Side-chain substitutions in a minibinder against an EthD domain-containing protein

A binder at this site must cover exposed hydrophobic side chains while accommodating the lysines and glutamates around them, whose charges are costly to bury without a partner. The target is an EthD domain-containing protein from Hypoxylaceae, and the design is a helical minibinder of 64 residues.

Target sequence: MTIRVLMLVSRKPDLTPEQFRKHYEEIHMPLTREVAGVTFPLSHTRRYIPRSATPQDSADGKEKYPAIVAGGNPADVQVDCVTELIFRDKKHLQSYFEMPHAPGAAAKLEAEAENFAAKYPTMIVEDCVETTAASTS

Starting binder: MTILERLQEVAKDDMSAGDMFRLIKLFVRLYVYSKDGGEYEEYVKELEKAAEKFIKEYKEKKKQ

The predicted pose of the binder on its target:
């Protein structure tokens, strides 16, 4: 049974949403692929939350680039990227987080996260229950 | 309090991204392996020891 890990990633406050996305895609992800090697997840998905490109002045130091929401308060969306990892099984997940084949690789990723991420609450999610529009018989 | 609950309590702190990553790696592995009803007991005990060490070191760092 596959195992899904969901990370709710927020950007460092001194980064724009564009800088955060660029760093995650162009620096962090290539490093992750390189050091993980064969332990890389079956899937590593980044879903970037859309945010205003124009900074807004905030007297209390709150969000300069509010989330673009269809409804609700933009301030309720503090996440910049919803990241999902899918692993084949718990052994695969273990090998990725331990990276036993590459001494020091795990520490390298920990240090690299400091360059672009502020917080990323992480949870194990159950397999998704999916309802599709239709299937052919 | 279980080790997973203790990790969750520590996670409420405003910690560095690196410390959060270390905590997450411990939590995630403990979570998935603890579901097996003891089949991986030796590994779980090692993870629990590592989590205890992490919590102790983190709290000592916070005192400074």
């Amino acid at each position: 049974m596959t195992i899904r890990v969901l990370m709710l990633v927020s950007r460092k406050p001194d980064l724009t949403p564009e800088q955060f996305r660029k760093h995650y895609e162009e620096i962090h992800m290539p490093l992750t692929r390189e050091v993980a090697g064969v332990t890389f997840p079956l899937s590593h998905t980044r879903r970037y939350i859309p945010r205003s490109a124009t900074p807004q002045d905030s007297a209390d130091g709150k969000e300069k680039y509010p989330a673009i929401v269809a409804g609700g308060n933009p301030a309720d969306v503090q996440v910049d990227c919803v990241t999902e990892l899918i692993f084949r099984d718990k052994k695969h997940l273990q090998s990725y987080f331990e990276m036993p084949h590459a001494p020091g690789a795990a520490a390298k990723l920990e240090a690299e996260a400091e360059n672009f991420a502020a917080k990323y609450p992480t949870m194990i999610v159950e397999d998704c229950v999916e309802t599709t529009a239709a299937s052919t018989s | 309090m279980t080790i997973l609950e203790r990790l969750q309590e520590v996670a409420k702190d405003d910690m560095s991204a690196g410390d959060m990553f270390r905590l997450i790696k411990l939590f995630v592995r403990l979570y998935v392996y603890s579901k097996d009803g003891g089949e991986y007991e030796e590994y779980v005990k090692e993870l629990e020891k590592a989590a205890e060490k992490f919590i102790k070191e983190y709290k000592e760092k916070k005192k400074q």

All structures and all gains or losses in binding are computed, and none has been checked by experiment. Each trial is compared with the current lead, which at first is the starting binder.

Trial 1. Tyr31, in the binder's second helix, rests against Ile124 on a target strand. What does Y31L do? Result: It is predicted to destabilize the complex greatly, and the current lead stays. The variant cannot be placed reliably, so its contacts are unknown. Leucine keeps the hydrophobic character but may lack the reach and flat face of the ring.

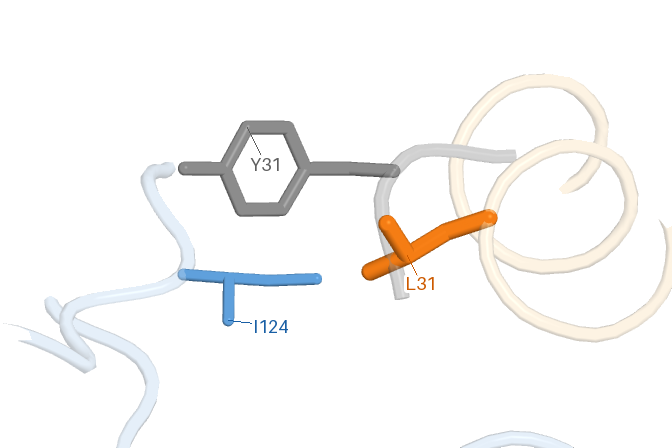
Y31L beside target Ile124, with the old side chain in gray, the new one in orange and target residues in blue. Here and below, any dashes link polar atoms that lie close in one sampled model; a bond that most other predictions lack is treated as absent in the text.

Trial 2. In the same helix, the backbone of Gly18 hydrogen-bonds to target Glu114, while Lys25 touches target Phe97 and forms a salt bridge with Glu110. How do G18F and K25V fare together? Result: The pair is predicted to impair binding severely and is dropped. No dependable pose emerges. Added bulk at one position or lost charge at the other could be responsible.

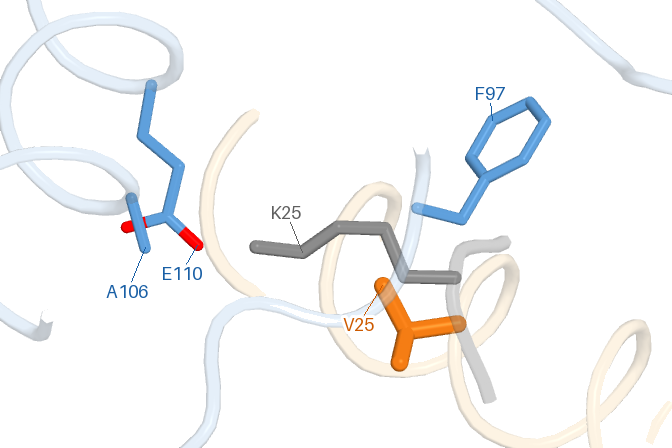
K25V with target Phe97, Ala106 and Glu110.

Trial 3. Binder Tyr33, late in the second helix, lies against target Lys90 and Gln94 and hydrogen-bonds to the latter. What follows from Y33H? Result: A large destabilization of the complex is predicted, so tyrosine remains. The new contacts are uncertain, but a smaller, more polar ring may cover the carbon chains of these target residues less well.

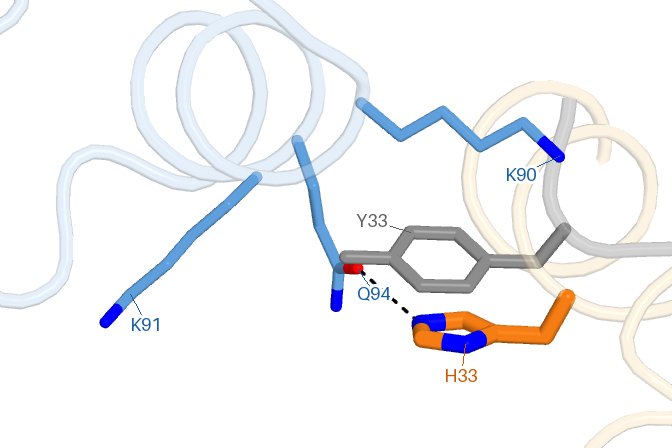
Y33H with target Lys90, Lys91 and Gln94.

Trial 4. Binder Phe21 contacts target Leu109, Glu110 and Tyr120, with a backbone hydrogen bond to Tyr120. Tyr43, in the binder's third helix, hydrogen-bonds to target Gln94 and Glu98. What is the effect of F21V with Y43F? Result: Binding is predicted to be strongly impaired, and neither is kept. The variant has no trustworthy placement. Valine offers less packing surface and phenylalanine lacks the bonding hydroxyl, so either could contribute.

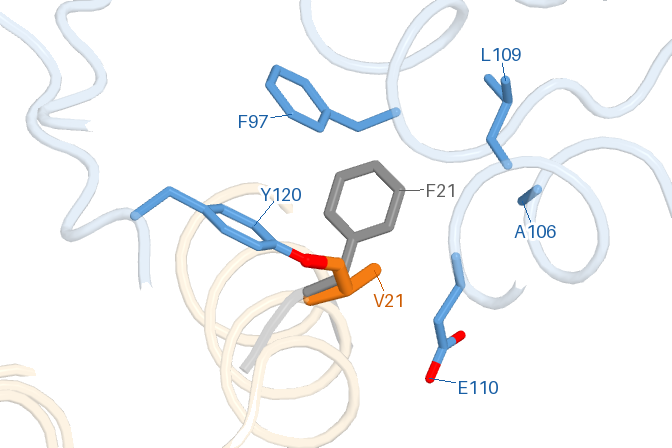
F21V among target Phe97, Leu109, Glu110 and Tyr120.

Trial 5. Val28, midway along the binder's second helix, sits against target Phe97 and Ile124. How does the complex respond to V28R? Result: The substitution is predicted to destabilize it severely and is discarded. Although no reliable structure is available, a long, charged side chain probably fits poorly in this hydrophobic patch, where it would shed water without gaining a countercharge.

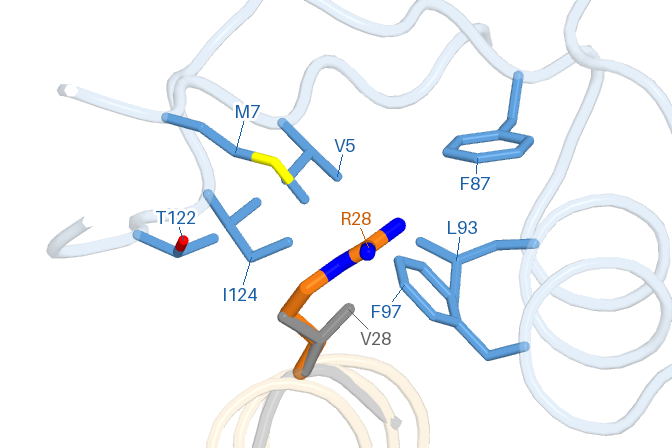
V28R, laid onto the earlier design's pose, among target Leu93, Phe97, Thr122 and Ile124.

Trial 6. Binder Tyr33 still contacts target Lys90 and Gln94. What happens with Y33R? Result: This is predicted to impair binding greatly, leaving the current lead in place. Where the arginine would settle is unclear. It removes the aromatic ring and may bring positive charge uncomfortably close to target Lys90 and Lys91.

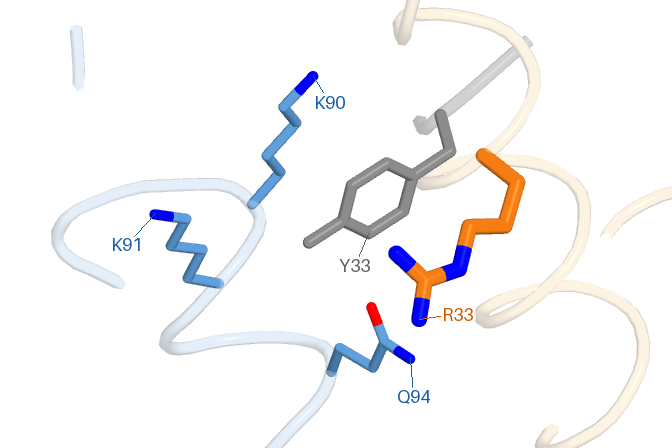
Y33R with target Lys90, Lys91 and Gln94.

Trial 7. Arg22, in the binder's second helix, leans on target Glu110. What does R22K bring? Result: It is predicted to impair binding, so arginine stays. The variant's position on the target is unresolved. Since both residues are positive, the difference may lie in arginine's greater reach or its broad, flat tip.

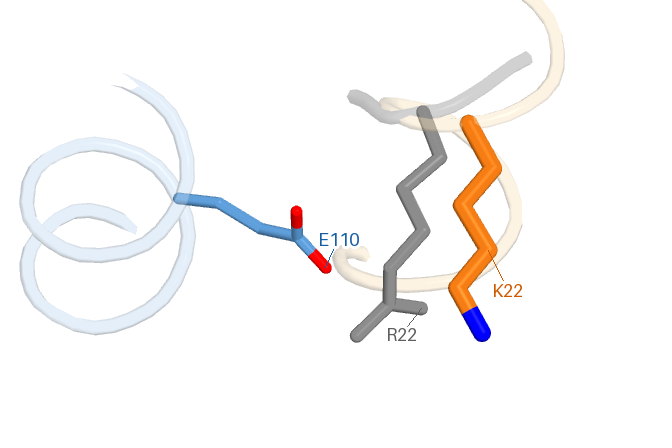
R22K beside target Glu110.

Trial 8. Binder Val32 touches target Ile3, Lys90 and Leu93, and its neighbor Tyr33 meets target Lys90 and Gln94. How does V32L with Y33L turn out? Result: Together they are predicted to destabilize the complex greatly, and both are set aside. No clear binding geometry results. Crowding at position 32 and loss of the ring at position 33 are both plausible causes.

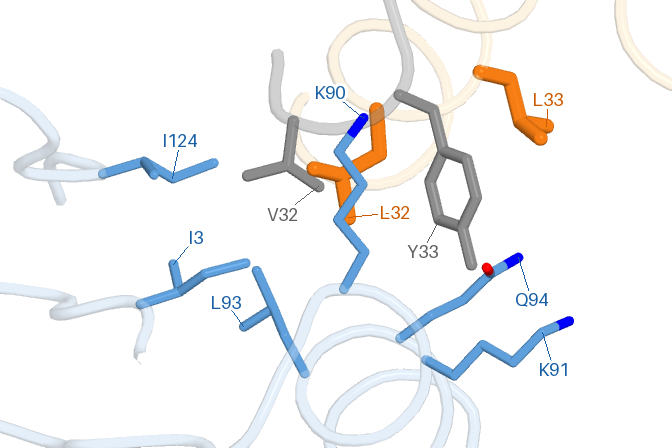
V32L and Y33L with target Ile3, Lys90, Leu93 and Gln94.

Trial 9. Asp36, in the loop after the binder's second helix, forms a salt bridge with target Lys90. What comes of D36Y? Result: A severe impairment of binding is predicted, and aspartate is retained. The tyrosine's contacts cannot be assigned, but a neutral ring cannot replace the charge pair, which likely helps secure this end of the interface.

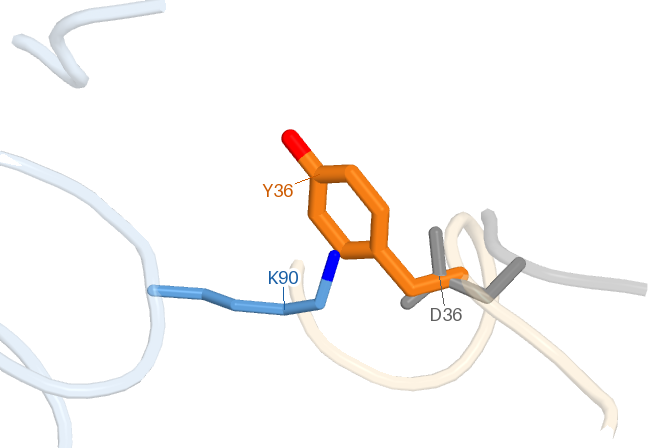
D36Y, laid onto the earlier design's pose, near target Lys90.

Trial 10. Binder Phe21 lies against target Leu109, Glu110 and Tyr120. Two turns along, Arg29 touches target Gln94 and forms a salt bridge with Glu98. What do F21M and R29L do together? Result: They are predicted to stabilize the complex greatly, and this variant becomes the current lead. Met21 keeps the packing with target Leu109 and Glu110 and the backbone bond to Tyr120, while Leu29 touches only Gln94. Elsewhere, binder Ala17 loses a backbone bond to target Glu114, and binder Lys25 and Val32 lose packing with target Glu110 and Leu93, respectively. These losses do not explain the gain. Flexible methionine or compact leucine may fit more easily, but neither can be credited alone.

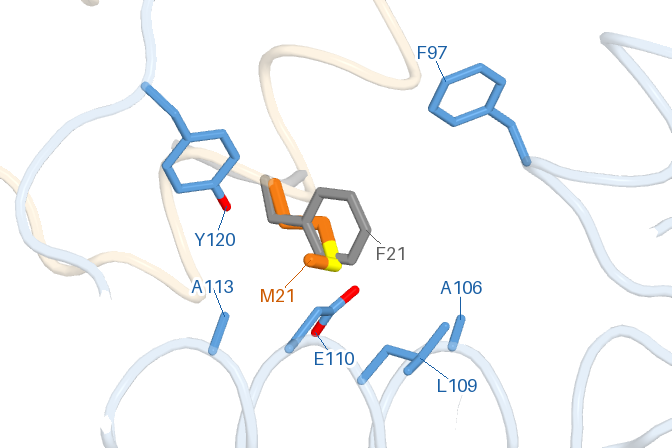
F21M among target Phe97, Leu109, Glu110 and Tyr120.

Trial 11. Ala17 begins the binder's second helix, touching target Ala113 and Glu114, and binder Met21 meets target Leu109 and Glu110. Both have backbone bonds to target Tyr120. How do A17P and M21I fare? Result: The pair is predicted to impair binding strongly and is rejected. Pro17 touches only target Glu114, Ile21 meets Glu110 and Tyr120, and both backbone bonds disappear. Binder Ser16, Met20 and Arg22 also lose contacts. Rigid proline, branched isoleucine or both may disturb how this end of the helix sits.

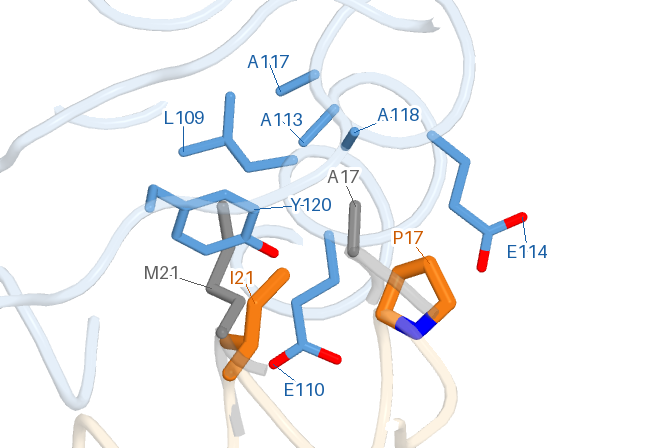
A17P and M21I with target Leu109, Glu110, Ala113, Glu114 and Tyr120.

Trial 12. Binder Tyr33 rests on target Lys90 and Gln94, hydrogen-bonding to the glutamine. What is the effect of Y33F? Result: It is predicted to improve binding and joins the current lead. Phe33 gives up the hydrogen bond, keeps both packing partners and, in this model, reaches target Lys91. Binder Leu29 gains contact with target Phe97. Given the histidine and arginine outcomes, a nonpolar ring seems to matter more here than hydrogen bonding.

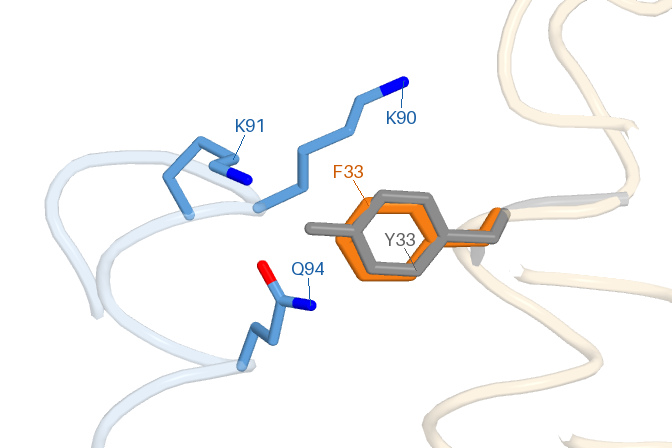
Y33F with target Lys90, Lys91 and Gln94.

Trial 13. Binder Gly18 meets the target through a backbone hydrogen bond to Glu114. What happens with G18Y? Result: The complex is predicted to be destabilized, so glycine stays. Tyr18 keeps that bond and adds packing with target Glu110 and Ala111. Binder Ala17 regains its bond to target Glu114, but binder Ser16 loses its own, and Met21 shifts from target Leu109 to Tyr120. Making room for the ring may cost more than the added contacts return.

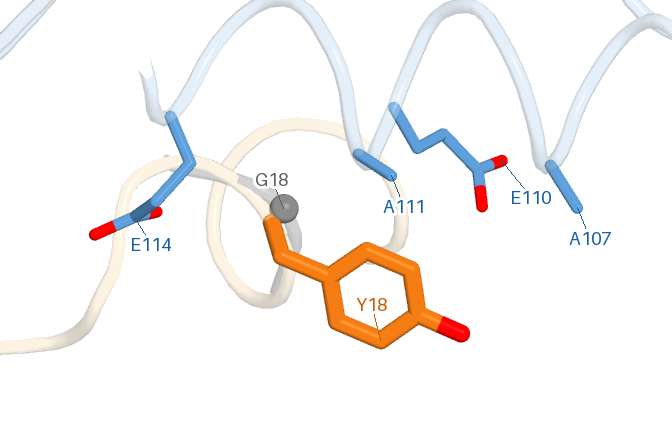
G18Y with target Ala107, Glu110, Ala111 and Glu114.

Trial 14. Ala50, in the binder's third helix, has no consistent contact with the target. What does A50R do? Result: It is predicted to stabilize the complex and is carried forward. Arg50 forms a salt bridge with target Glu98, which binder Leu29 now touches too. The long side chain probably helps by restoring the charge partner that this glutamate lost when binder Arg29 was replaced.

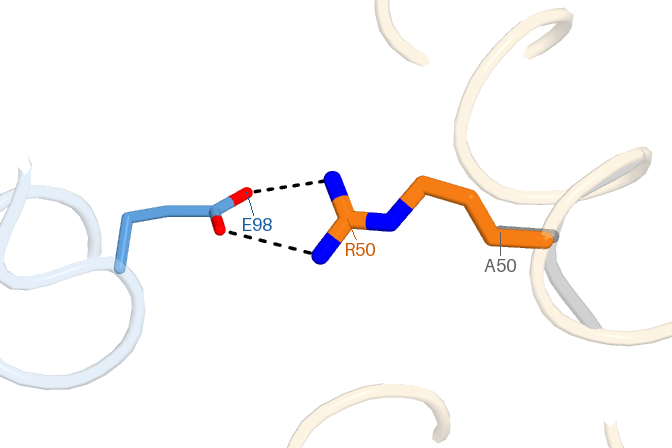
A50R beside target Glu98.

Trial 15. Binder Tyr43 lies on target Gln94 and hydrogen-bonds to both Gln94 and Glu98. How does Y43I compare? Result: Binding is predicted to be greatly impaired, and the current lead stands. Ile43 only grazes target Lys91 and Gln94. Binder Met21 trades target Leu109 for Tyr120, while binder Lys25 gains bonds to target Glu110 and the Phe97 backbone. These apparently cannot make up for tyrosine's reach and hydroxyl.

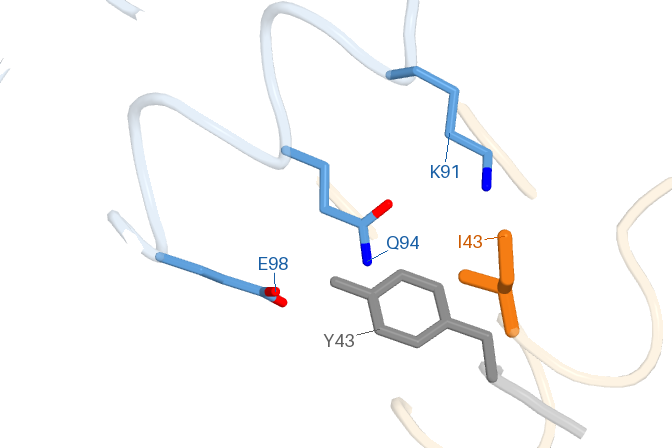
Y43I with target Lys91, Gln94 and Glu98.

Trial 16. Binder Ala17 sits against target Ala113 and Glu114, with a backbone bond to Tyr120. What follows from A17Y? Result: The substitution is predicted to destabilize the complex and is not adopted. Tyr17 spreads across target Glu110, Glu114, Lys119 and Tyr120, and binder Met21, Ile24 and Lys25 gain contacts. However, the bond from position 17 to Tyr120 goes, binder Ser16 and Gly18 lose theirs to target Glu114, and Met21 leaves target Leu109. The ring likely displaces the start of the helix.

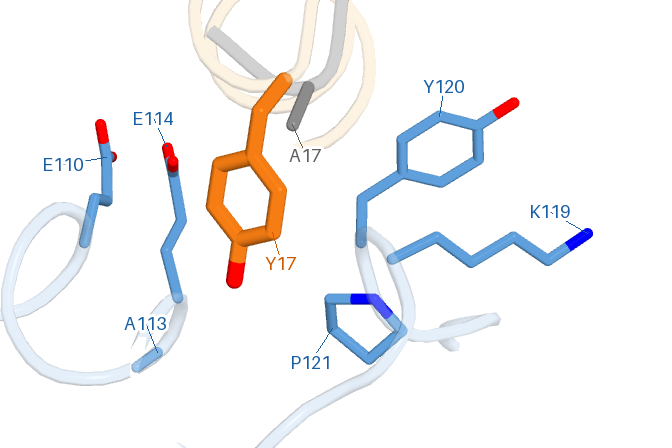
A17Y, with the old binder laid onto the new pose, near target Glu110, Glu114, Lys119 and Tyr120.

Trial 17. Ser16, in the loop before the binder's second helix, hydrogen-bonds to target Glu114, and binder Phe33 covers target Lys90 and Gln94. What do S16N and F33L bring? Result: They are predicted to impair binding, and neither is retained. Asn16 touches Glu114 without a hydrogen bond, Leu33 keeps the ring's partners, and binder Val32 gains contact with target Ile3. The missing bond, the smaller surface of leucine or both could account for the loss.

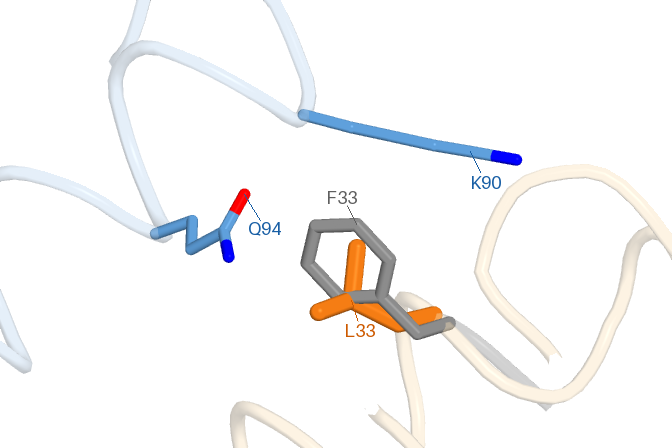
F33L with target Lys90 and Gln94.

Trial 18. Tyr40, in the binder's third helix, lies against target Lys90. What is the effect of Y40W? Result: Predicted binding is essentially unchanged, and the current lead keeps tyrosine. Trp40 touches target Lys91 as well as Lys90. Either ring seems able to cover a lysine's carbon chain, with little return from the extra area.

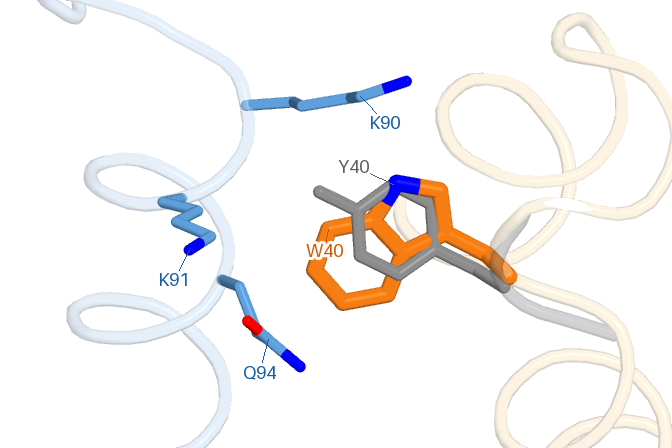
Y40W with target Lys90, Lys91 and Gln94.

The best design overall carries F21M, R29L, Y33F and A50R. It is predicted to bind far better than the starting binder, and its interface is modelled with confidence.

Final binder: MTILERLQEVAKDDMSAGDMMRLIKLFVLLYVFSKDGGEYEEYVKELEKRAEKFIKEYKEKKKQ

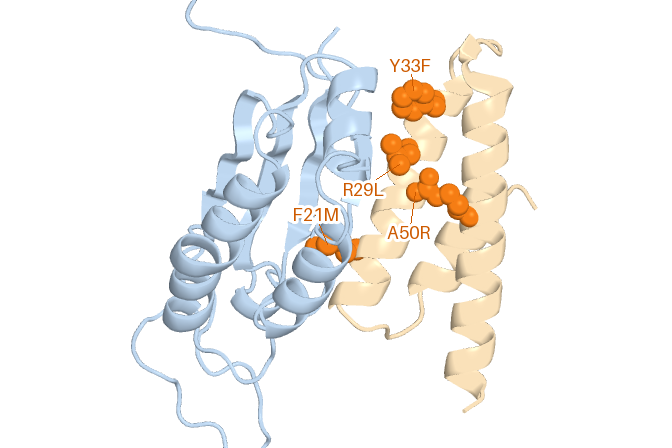
The whole final complex, with the target in pale blue, the binder in pale orange and the side chains that differ from the start as orange spheres.

The predictions favor a binder whose second helix lays nonpolar side chains along the target's helices and strands. Binder Met20, Met21 and Ile24 cover the region of target Leu109, Tyr120 and Thr122, while binder Val28, Leu29 and Val32 cover that of Leu93, Phe97 and Ile124. Met21 and Leu29 are supported only as a pair. Aromatic rings are favored at binder positions 31, 33 and 40: tyrosine at 31, phenylalanine at 33, and either tyrosine or tryptophan at 40.

Around this core, the favored design matches the target's polar groups. Small binder residues at positions 16 to 18 allow hydrogen bonds to target Glu114, and binder Arg22 rests on target Glu110. Binder Lys35, Asp36 and Arg50 pair with target Glu126, Lys90 and Glu98, respectively, and binder Tyr43 bonds to target Gln94 and Glu98.

On the binder, the predictions argue against bulky rings at 17 or 18, lysine at 22, arginine at 28, histidine or arginine at 33, loss of the acid at 36, and shorter aliphatic replacements for tyrosine at 31 or 43. Extra contacts alone do not ensure better predicted binding, especially when they displace existing hydrogen bonds.